# Mutating a nanobody against a STAS domain-containing protein

The target was a STAS domain-containing protein from Micromonosporaceae: MTAATVDIGTHSDGTVIIAPHGDLGDDDAVDLRRTLIQAIRHTRPLRLVLDLGDVGELDPINLGTLAAACHLGDDHQVAVFLDHPRPEVANRLTAAGVPAHRMRHII

The starting nanobody, numbered sequentially along its chain, was: QLQLVESGGGLVQAGGSMRLSCAASGSVNNFLNGWHRQAPGKQRELVAAILGGLTSYDDSVKGRFTISRDNTKNTVYLQMNSLKVEDTAVYYCARNGGSGGGRQSYWGQGTQVTVSS

Co-folded model of the target and the binder:
Amino acid sequence: MTAATVDIGTHSDGTVIIAPHGDLGDDDAVDLRRTLIQAIRHTRPLRLVLDLGDVGELDPINLGTLAAACHLGDDHQVAVFLDHPRPEVANRLTAAGVPAHRMRHII
Amino acid sequence: QLQLVESGGGLVQAGGSMRLSCAASGSVNNFLNGWHRQAPGKQRELVAAILGGLTSYDDSVKGRFTISRDNTKNTVYLQMNSLKVEDTAVYYCARNGGSGGGRQSYWGQGTQVTVSS
């Protein structure tokens, strides 16, 4: 793994948590997209939480992937939440089309 | 009903290696798979997980343990290297998700790993 690492967790209610750490650049985009698609289309938890509290720089491809995941979740009855984004990241996600209710605990 | 059966546990010397297998009665490819462990008197803890293209490890095993899967055999593995006495525990495999909703977790019965000094 390059600069970014990812923690994967679960809660007893079936919530899946994906917590990237560090900067998400081009090198990370393929694995992140694949993981989100498999989580949303196949695992299909009622809630999928992306904990962005330890994410630094977020390039446009990964930003688009996160926005697309929210919409894909809607299509598959998976509530996707983006937790703890920095205010700048939250503003960019809003501009990319992420509904406000999907962003929680903006830091 | 999905069934998970762990195998490969046993007694091993500290510094040694061991591979655990988790045979599933259904597909493992598209689901979150994990290995958990529970030492005597302690809470069960997630040790390793695999979902899509990503793997995740508890800090205590990072660099020593590797989770993988073989979708043609419907089997999830945990390769454990550089084993320490504190790795002694019952190891359980788990799968989250399934038909009928994504809430269900499925658990194996566990396999004992004992690391001797």

All structures and outcomes here are computed predictions, and none has been verified by measurement.

## CDR2 and contacts from the other loops

Step 1 combined G52→T in CDR2 with R103→L in CDR3. Against the starting design, this variant lost heavily on predicted affinity. The binder's G52 had made a backbone hydrogen bond to target Q38, and its R103 had rested against target L46. The variant could not be placed reliably on the target, and neither mutation could be singled out as the cause.

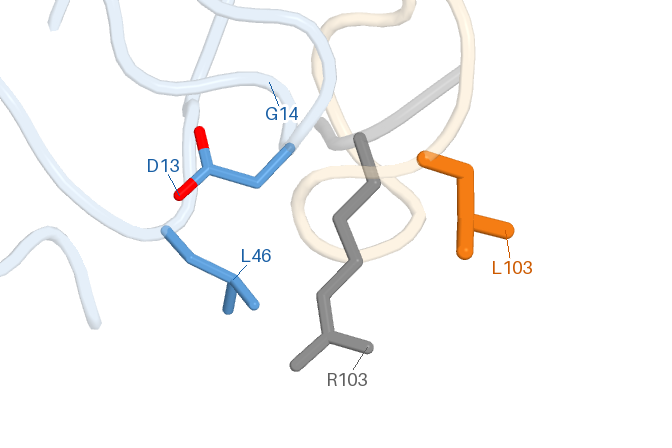
R103→L near target D13, G14 and L46, with the old side chain in gray, the new one in orange and target residues in blue. Only one of the repeated predictions is pictured each time, with dashes for its possible hydrogen bonds; some don't hold up in repeat predictions, and the text doesn't count them.

In step 2, the S56→N variant lost a great deal of predicted affinity. In CDR2, S56 had sat against target strand residues D7 and I8 and hydrogen-bonded to the I8 backbone. With asparagine, no dependable binding mode emerged. Its longer amide probably could not reproduce the geometry of the short hydroxyl.

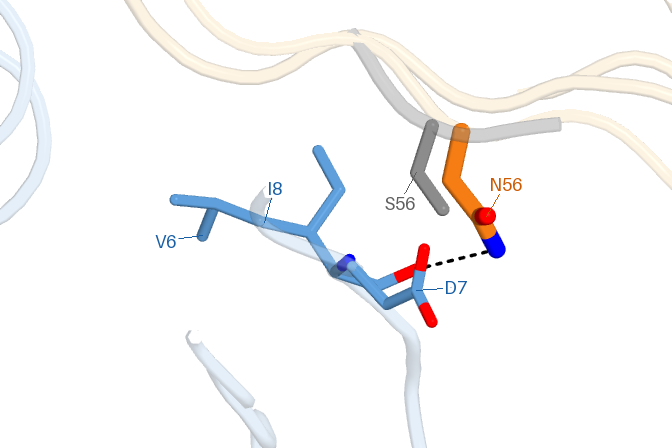
S56→N beside target V6, D7 and I8.

Step 3 was S56→Y, and my read on it was a probable large loss in affinity. The modelled complex again became uncertain. Tyrosine keeps a hydroxyl but carries it beyond a bulky ring, likely too far out to replace serine's bond to the target strand.

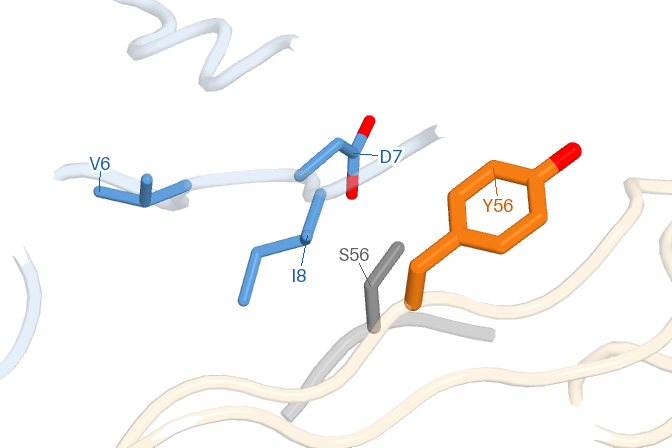
S56→Y beside target V6, D7 and I8.

In step 4, with A49→S and L51→I in CDR2, predicted binding was far weaker than in the current lead, still the starting design. The binder's A49 had touched target I8, while its L51 had met target helix residue T35 through packing and a backbone hydrogen bond. Added polarity or altered branching could have spoiled that fit, but there was no trustworthy structure to show which.

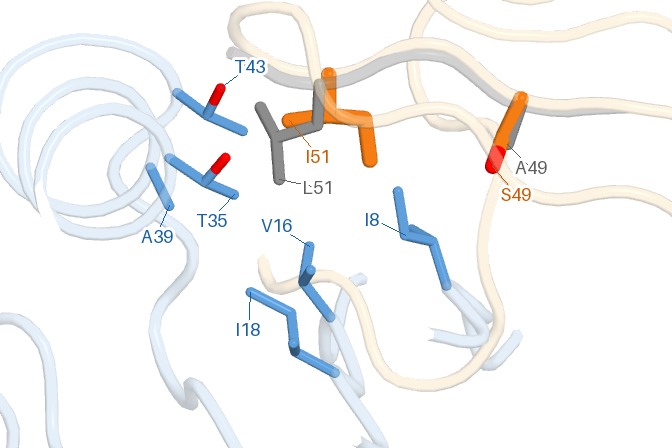
A49→S and L51→I laid onto the earlier design's pose, with target I8, V16, I18, T35, A39 and T43.

## CDR1 and CDR2 along the strands and helix

Step 5 made L32→V in CDR1, and the predicted consequence was weakened binding. Leucine had reached target I8, T10 and V16, whereas the shorter valine reached only T10 and V16. The binder's R103 also left target L46. New hydrogen bonds from binder S56 to target D7 and binder N96 to target T10 apparently did not make up for the lost packing.

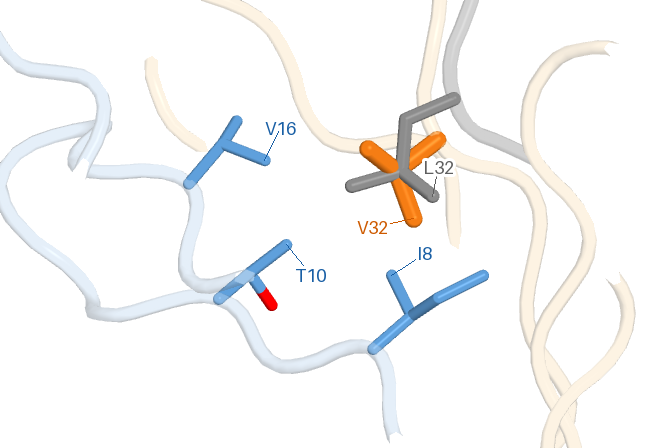
L32→V with target I8, T10 and V16.

In step 6, the binder bearing L32→I and S56→T was predicted to engage the target far less tightly than the current lead. Both original residues had contacted target I8, and their replacements gave no convincing complex. Each mutation adds a branch next to the backbone, which may fit poorly against this strand, though their effects were not separated.

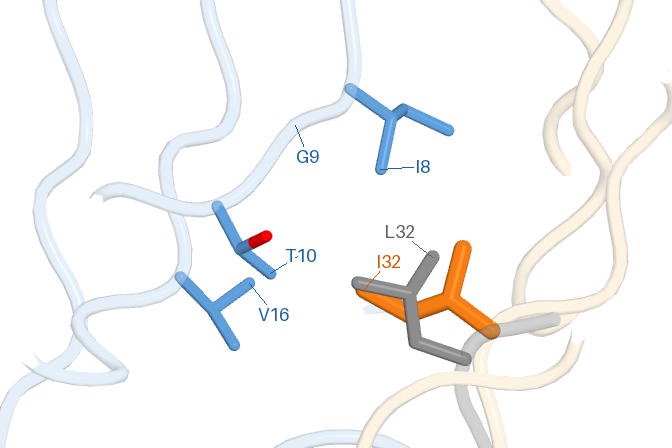
L32→I with target I8, G9, T10 and V16.

Step 7 was G53→A in CDR2, which roughly tied with the current lead on predicted affinity. Glycine's backbone hydrogen bond to target T35 gave way to alanine packing against target D31 on the same helix. That looked like an even trade, and the mutation was not kept.

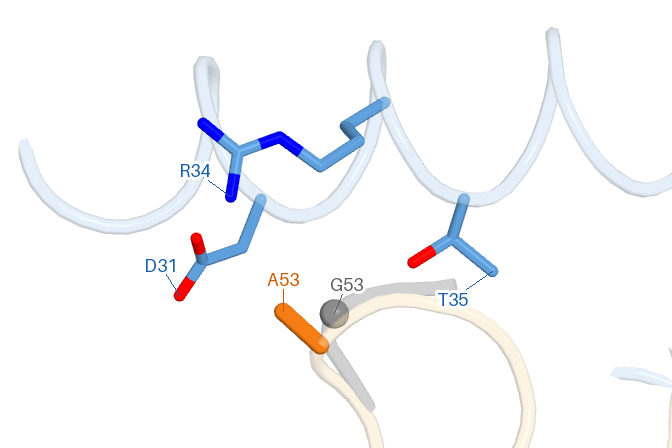
G53→A with target D31, R34 and T35.

In step 8, the N30→D variant gained predicted affinity and became the current lead. This CDR1 residue kept its packing against target H42 and its backbone hydrogen bond to target T43, and added a bond between its own backbone and that of T43. Since the new contact came from the main chain, aspartate may have helped by adjusting how the loop sat at the end of the helix.

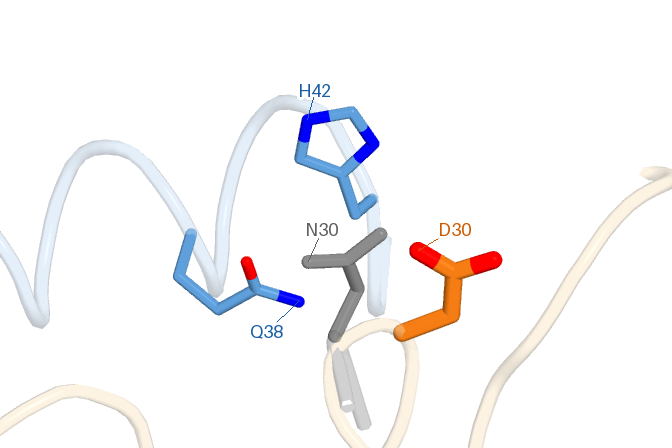
N30→D with target Q38 and H42.

## CDR3 and the neighboring CDR1

Step 9 paired N96→Q with G98→F in CDR3. My read was a probable large gain in affinity, and both mutations joined D30 in the current lead. N96 had only grazed target T10 and T43, but the longer glutamine packed against T10 and hydrogen-bonded to it. G98 had shared a backbone hydrogen bond with target T43, whereas phenylalanine lay across target T10, G14, V16, T43 and P45.

Covering that patch with a nonpolar ring plausibly helped, though this step could not divide the credit. The surroundings also rearranged: binder N29 took over contacts with target H42 and T43 from D30, and framework R69 gained a hydrogen bond to target Q38.

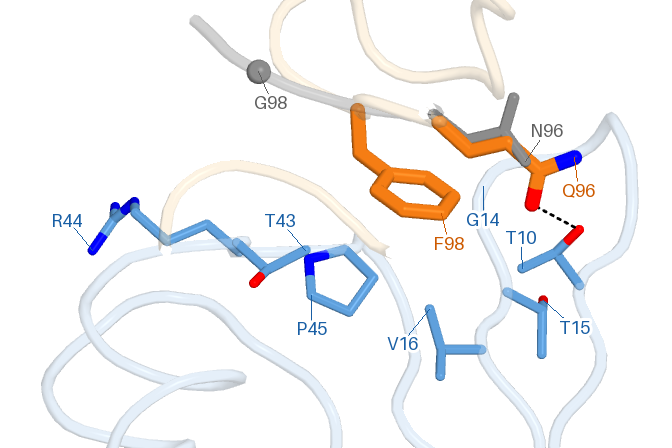
N96→Q and G98→F, with the old binder laid onto the new pose, among target T10, G14, T15, V16, T43, R44 and P45.

In step 10, with D30→Y and Q96→M, binding was computed to be far weaker than in the current lead. The binder's D30 had by then only brushed target H42 and T43, while its Q96 had hydrogen-bonded to target T10. Methionine lacks the amide for that bond, and tyrosine may have crowded CDR1. Both remained guesses, since the variant had no reliable placement.

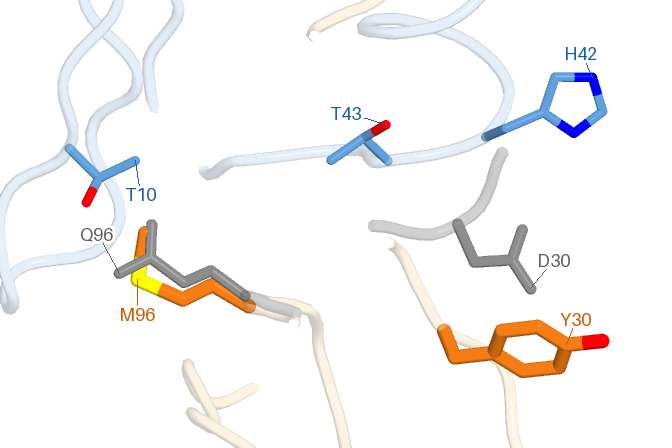
D30→Y and Q96→M laid onto the earlier design's pose, with target T10, H42 and T43.

## The CDR2 turn and position 98

Step 11 made L51→T and L54→Y, with greatly weakened binding as the expected consequence. Both leucines had packed against target T35 and made backbone hydrogen bonds to it, and L54 had also reached target V6, I18 and D31.

The variant docked differently. Its T51 lay along target D7, I8, G9, H11 and I17, and its Y54 met target I17, V49, D51 and H84. Despite new hydrogen bonds to target H11 and D83, this arrangement seemed a poor substitute for the leucines' fit against the helix.

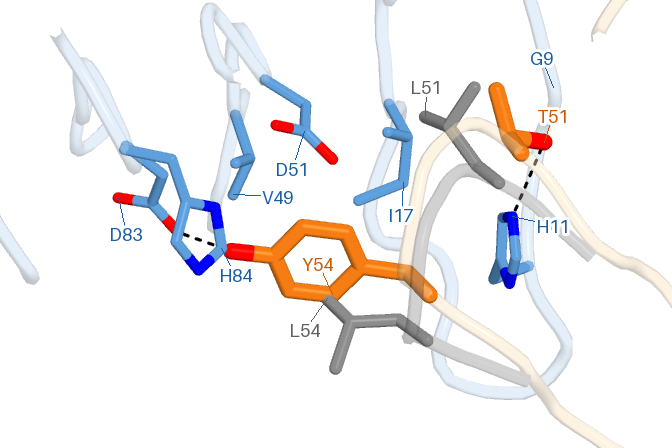
L51→T and L54→Y, with the old binder laid onto the new pose, near target G9, H11, I17, V49, D51, D83 and H84.

In step 12, the binder bearing G52→L and G102→T was predicted to hold the target much less tightly than the current lead. Both glycines had made only glancing contact. L52 now pressed against target T35 and Q38, while T102 in CDR3 found no lasting partner. The binder shifted, losing the backbone hydrogen bonds from its L51 to target T35 and its N29 to target T43. One or both loops may have needed glycine's small size or flexibility.

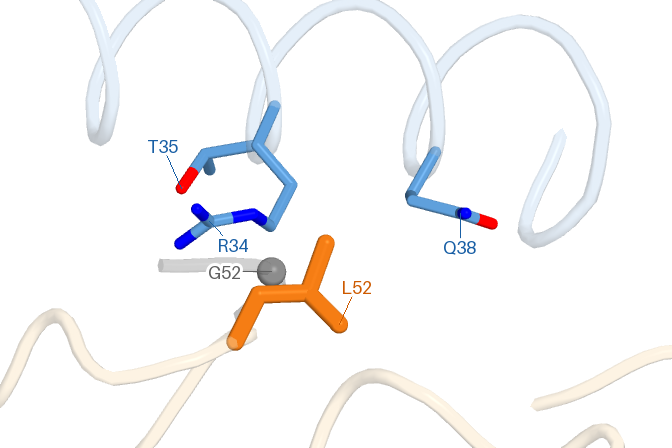
G52→L with target R34, T35 and Q38.

Step 13 was F98→T, which lost to the current lead by a wide margin on predicted affinity. Threonine hydrogen-bonded to the backbone of target H42 and touched target R44, but gave up the whole patch that phenylalanine had covered. As a single mutation, it suggested that the ring mattered and that new polar contacts could not replace it.

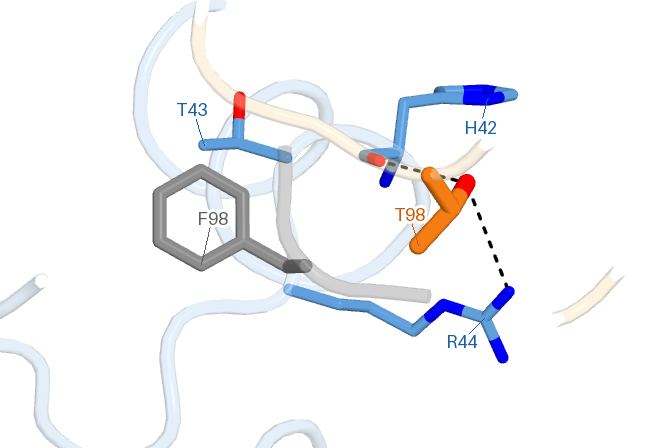
F98→T, with the old binder laid onto the new pose, near target H42, T43 and R44.

In step 14, the G53→Y variant lost predicted affinity. Tyrosine leaned on target R34 in place of glycine's backbone bond to target T35. The binder moved, and although its L32 picked up target V16 and T43, it left target I8, and its N29 lost contacts with target H42 and T43. Alanine had been tolerated in the starting design, so bulk was the likelier problem.

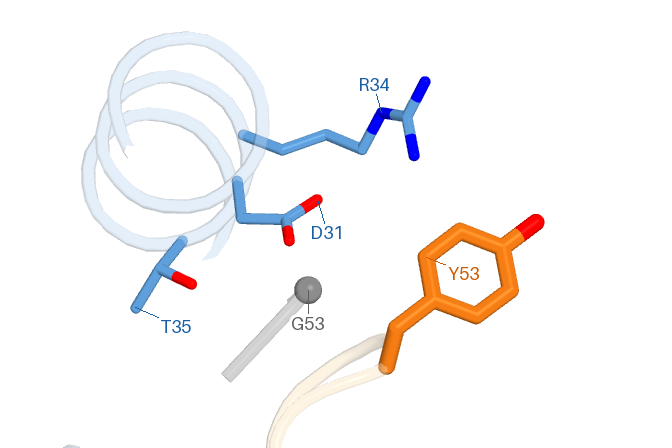
G53→Y with target D31, R34 and T35.

Step 15 was F98→H, which I read as a probable large loss in affinity. Like threonine, histidine left phenylalanine's patch for target H42 and R44. The binder shifted, and its L54 lost a backbone hydrogen bond to target T35. A ring alone was apparently not enough, perhaps because histidine is smaller and much more polar.

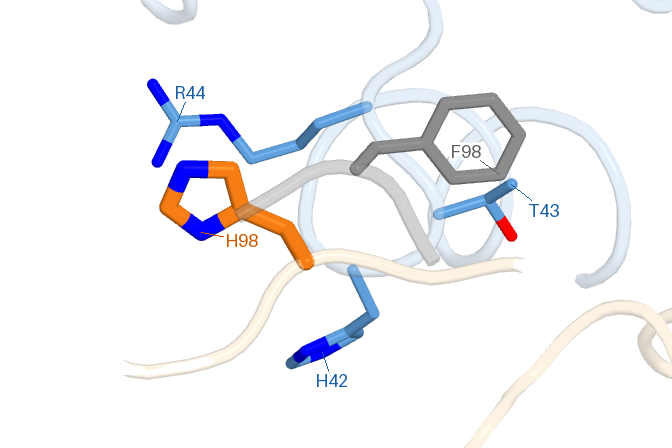
F98→H, with the old binder laid onto the new pose, near target H42, T43 and R44.

## CDR1 and CDR3 together

In step 16, with F31→Y and R103→V, predicted binding was about as strong as in the current lead, and neither mutation was kept. Binder position 31 stayed at the fringe of the interface with either ring. R103 had hydrogen-bonded to target T10 and S12 and packed against H11 and S12, whereas valine kept only the S12 packing. The binder's G52 gained a backbone bond to target Q38, so arginine's contacts were probably either worth little or compensated.

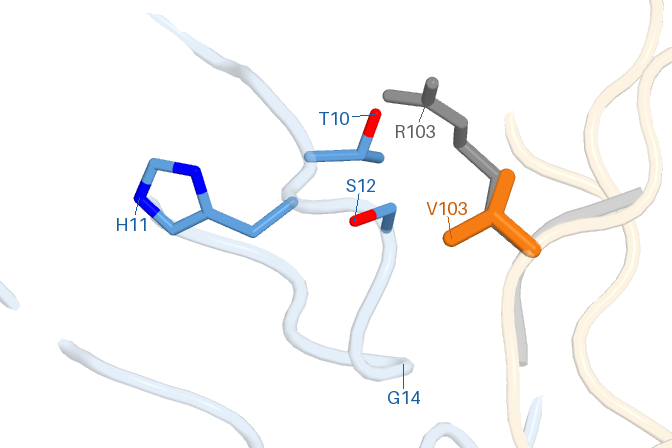
R103→V with target T10, H11, S12 and G14.

Step 17 combined L32→Y with F98→L, and the predicted consequence was much weaker binding. The binder's L32 had touched target I8, and its F98 had spanned the patch around target V16 and P45. The variant yielded no credible docking. Tyrosine may have been too large or leucine too small, but neither was tested alone.

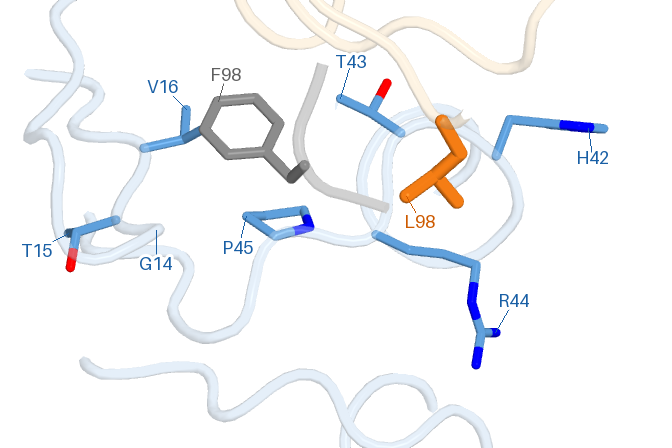
F98→L laid onto the earlier design's pose, with target G14, T15, V16, H42, T43, R44 and P45.

## The whole interface

The best design came from step 9 and carried N30→D, N96→Q and G98→F. It had a confidently modelled interface and was predicted to bind far better than the start.

Its sequence was: QLQLVESGGGLVQAGGSMRLSCAASGSVNDFLNGWHRQAPGKQRELVAAILGGLTSYDDSVKGRFTISRDNTKNTVYLQMNSLKVEDTAVYYCARQGFSGGGRQSYWGQGTQVTVSS

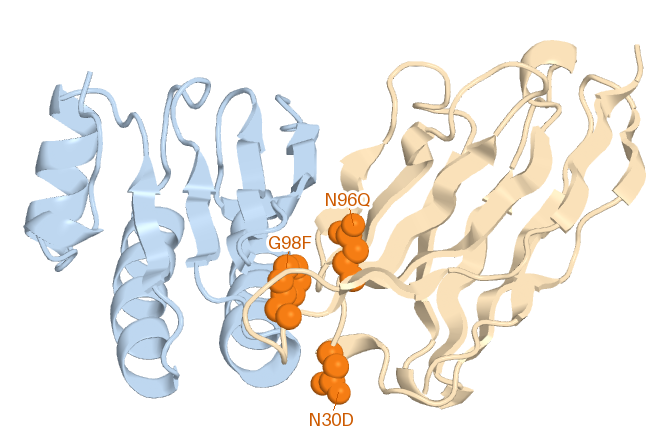
The final complex, with the target in pale blue, the binder in pale orange and side chains that differ from the start as orange spheres.

For this target, the predictions favor a large, nonpolar aromatic at binder position 98, covering target T10, G14, V16, T43 and P45. Alongside it they favor Q96, hydrogen-bonded to target T10, although its contribution was never isolated. The target's strand around I8 appears best served by a small serine at binder position 56 and a leucine at 32. Against the helix, the predictions favor keeping binder L51 and L54, with small residues at 52 and 53. In CDR1 they prefer aspartate to asparagine at 30, while N29 contacts the end of the helix.

Binder positions 31 and 103 look more forgiving, at least for the tyrosine and valine pair. The predictions argue against smaller polar residues at 98, larger ones at 56, shortening L32 and adding bulk to the CDR2 turn, even when the replacement makes new contacts of its own.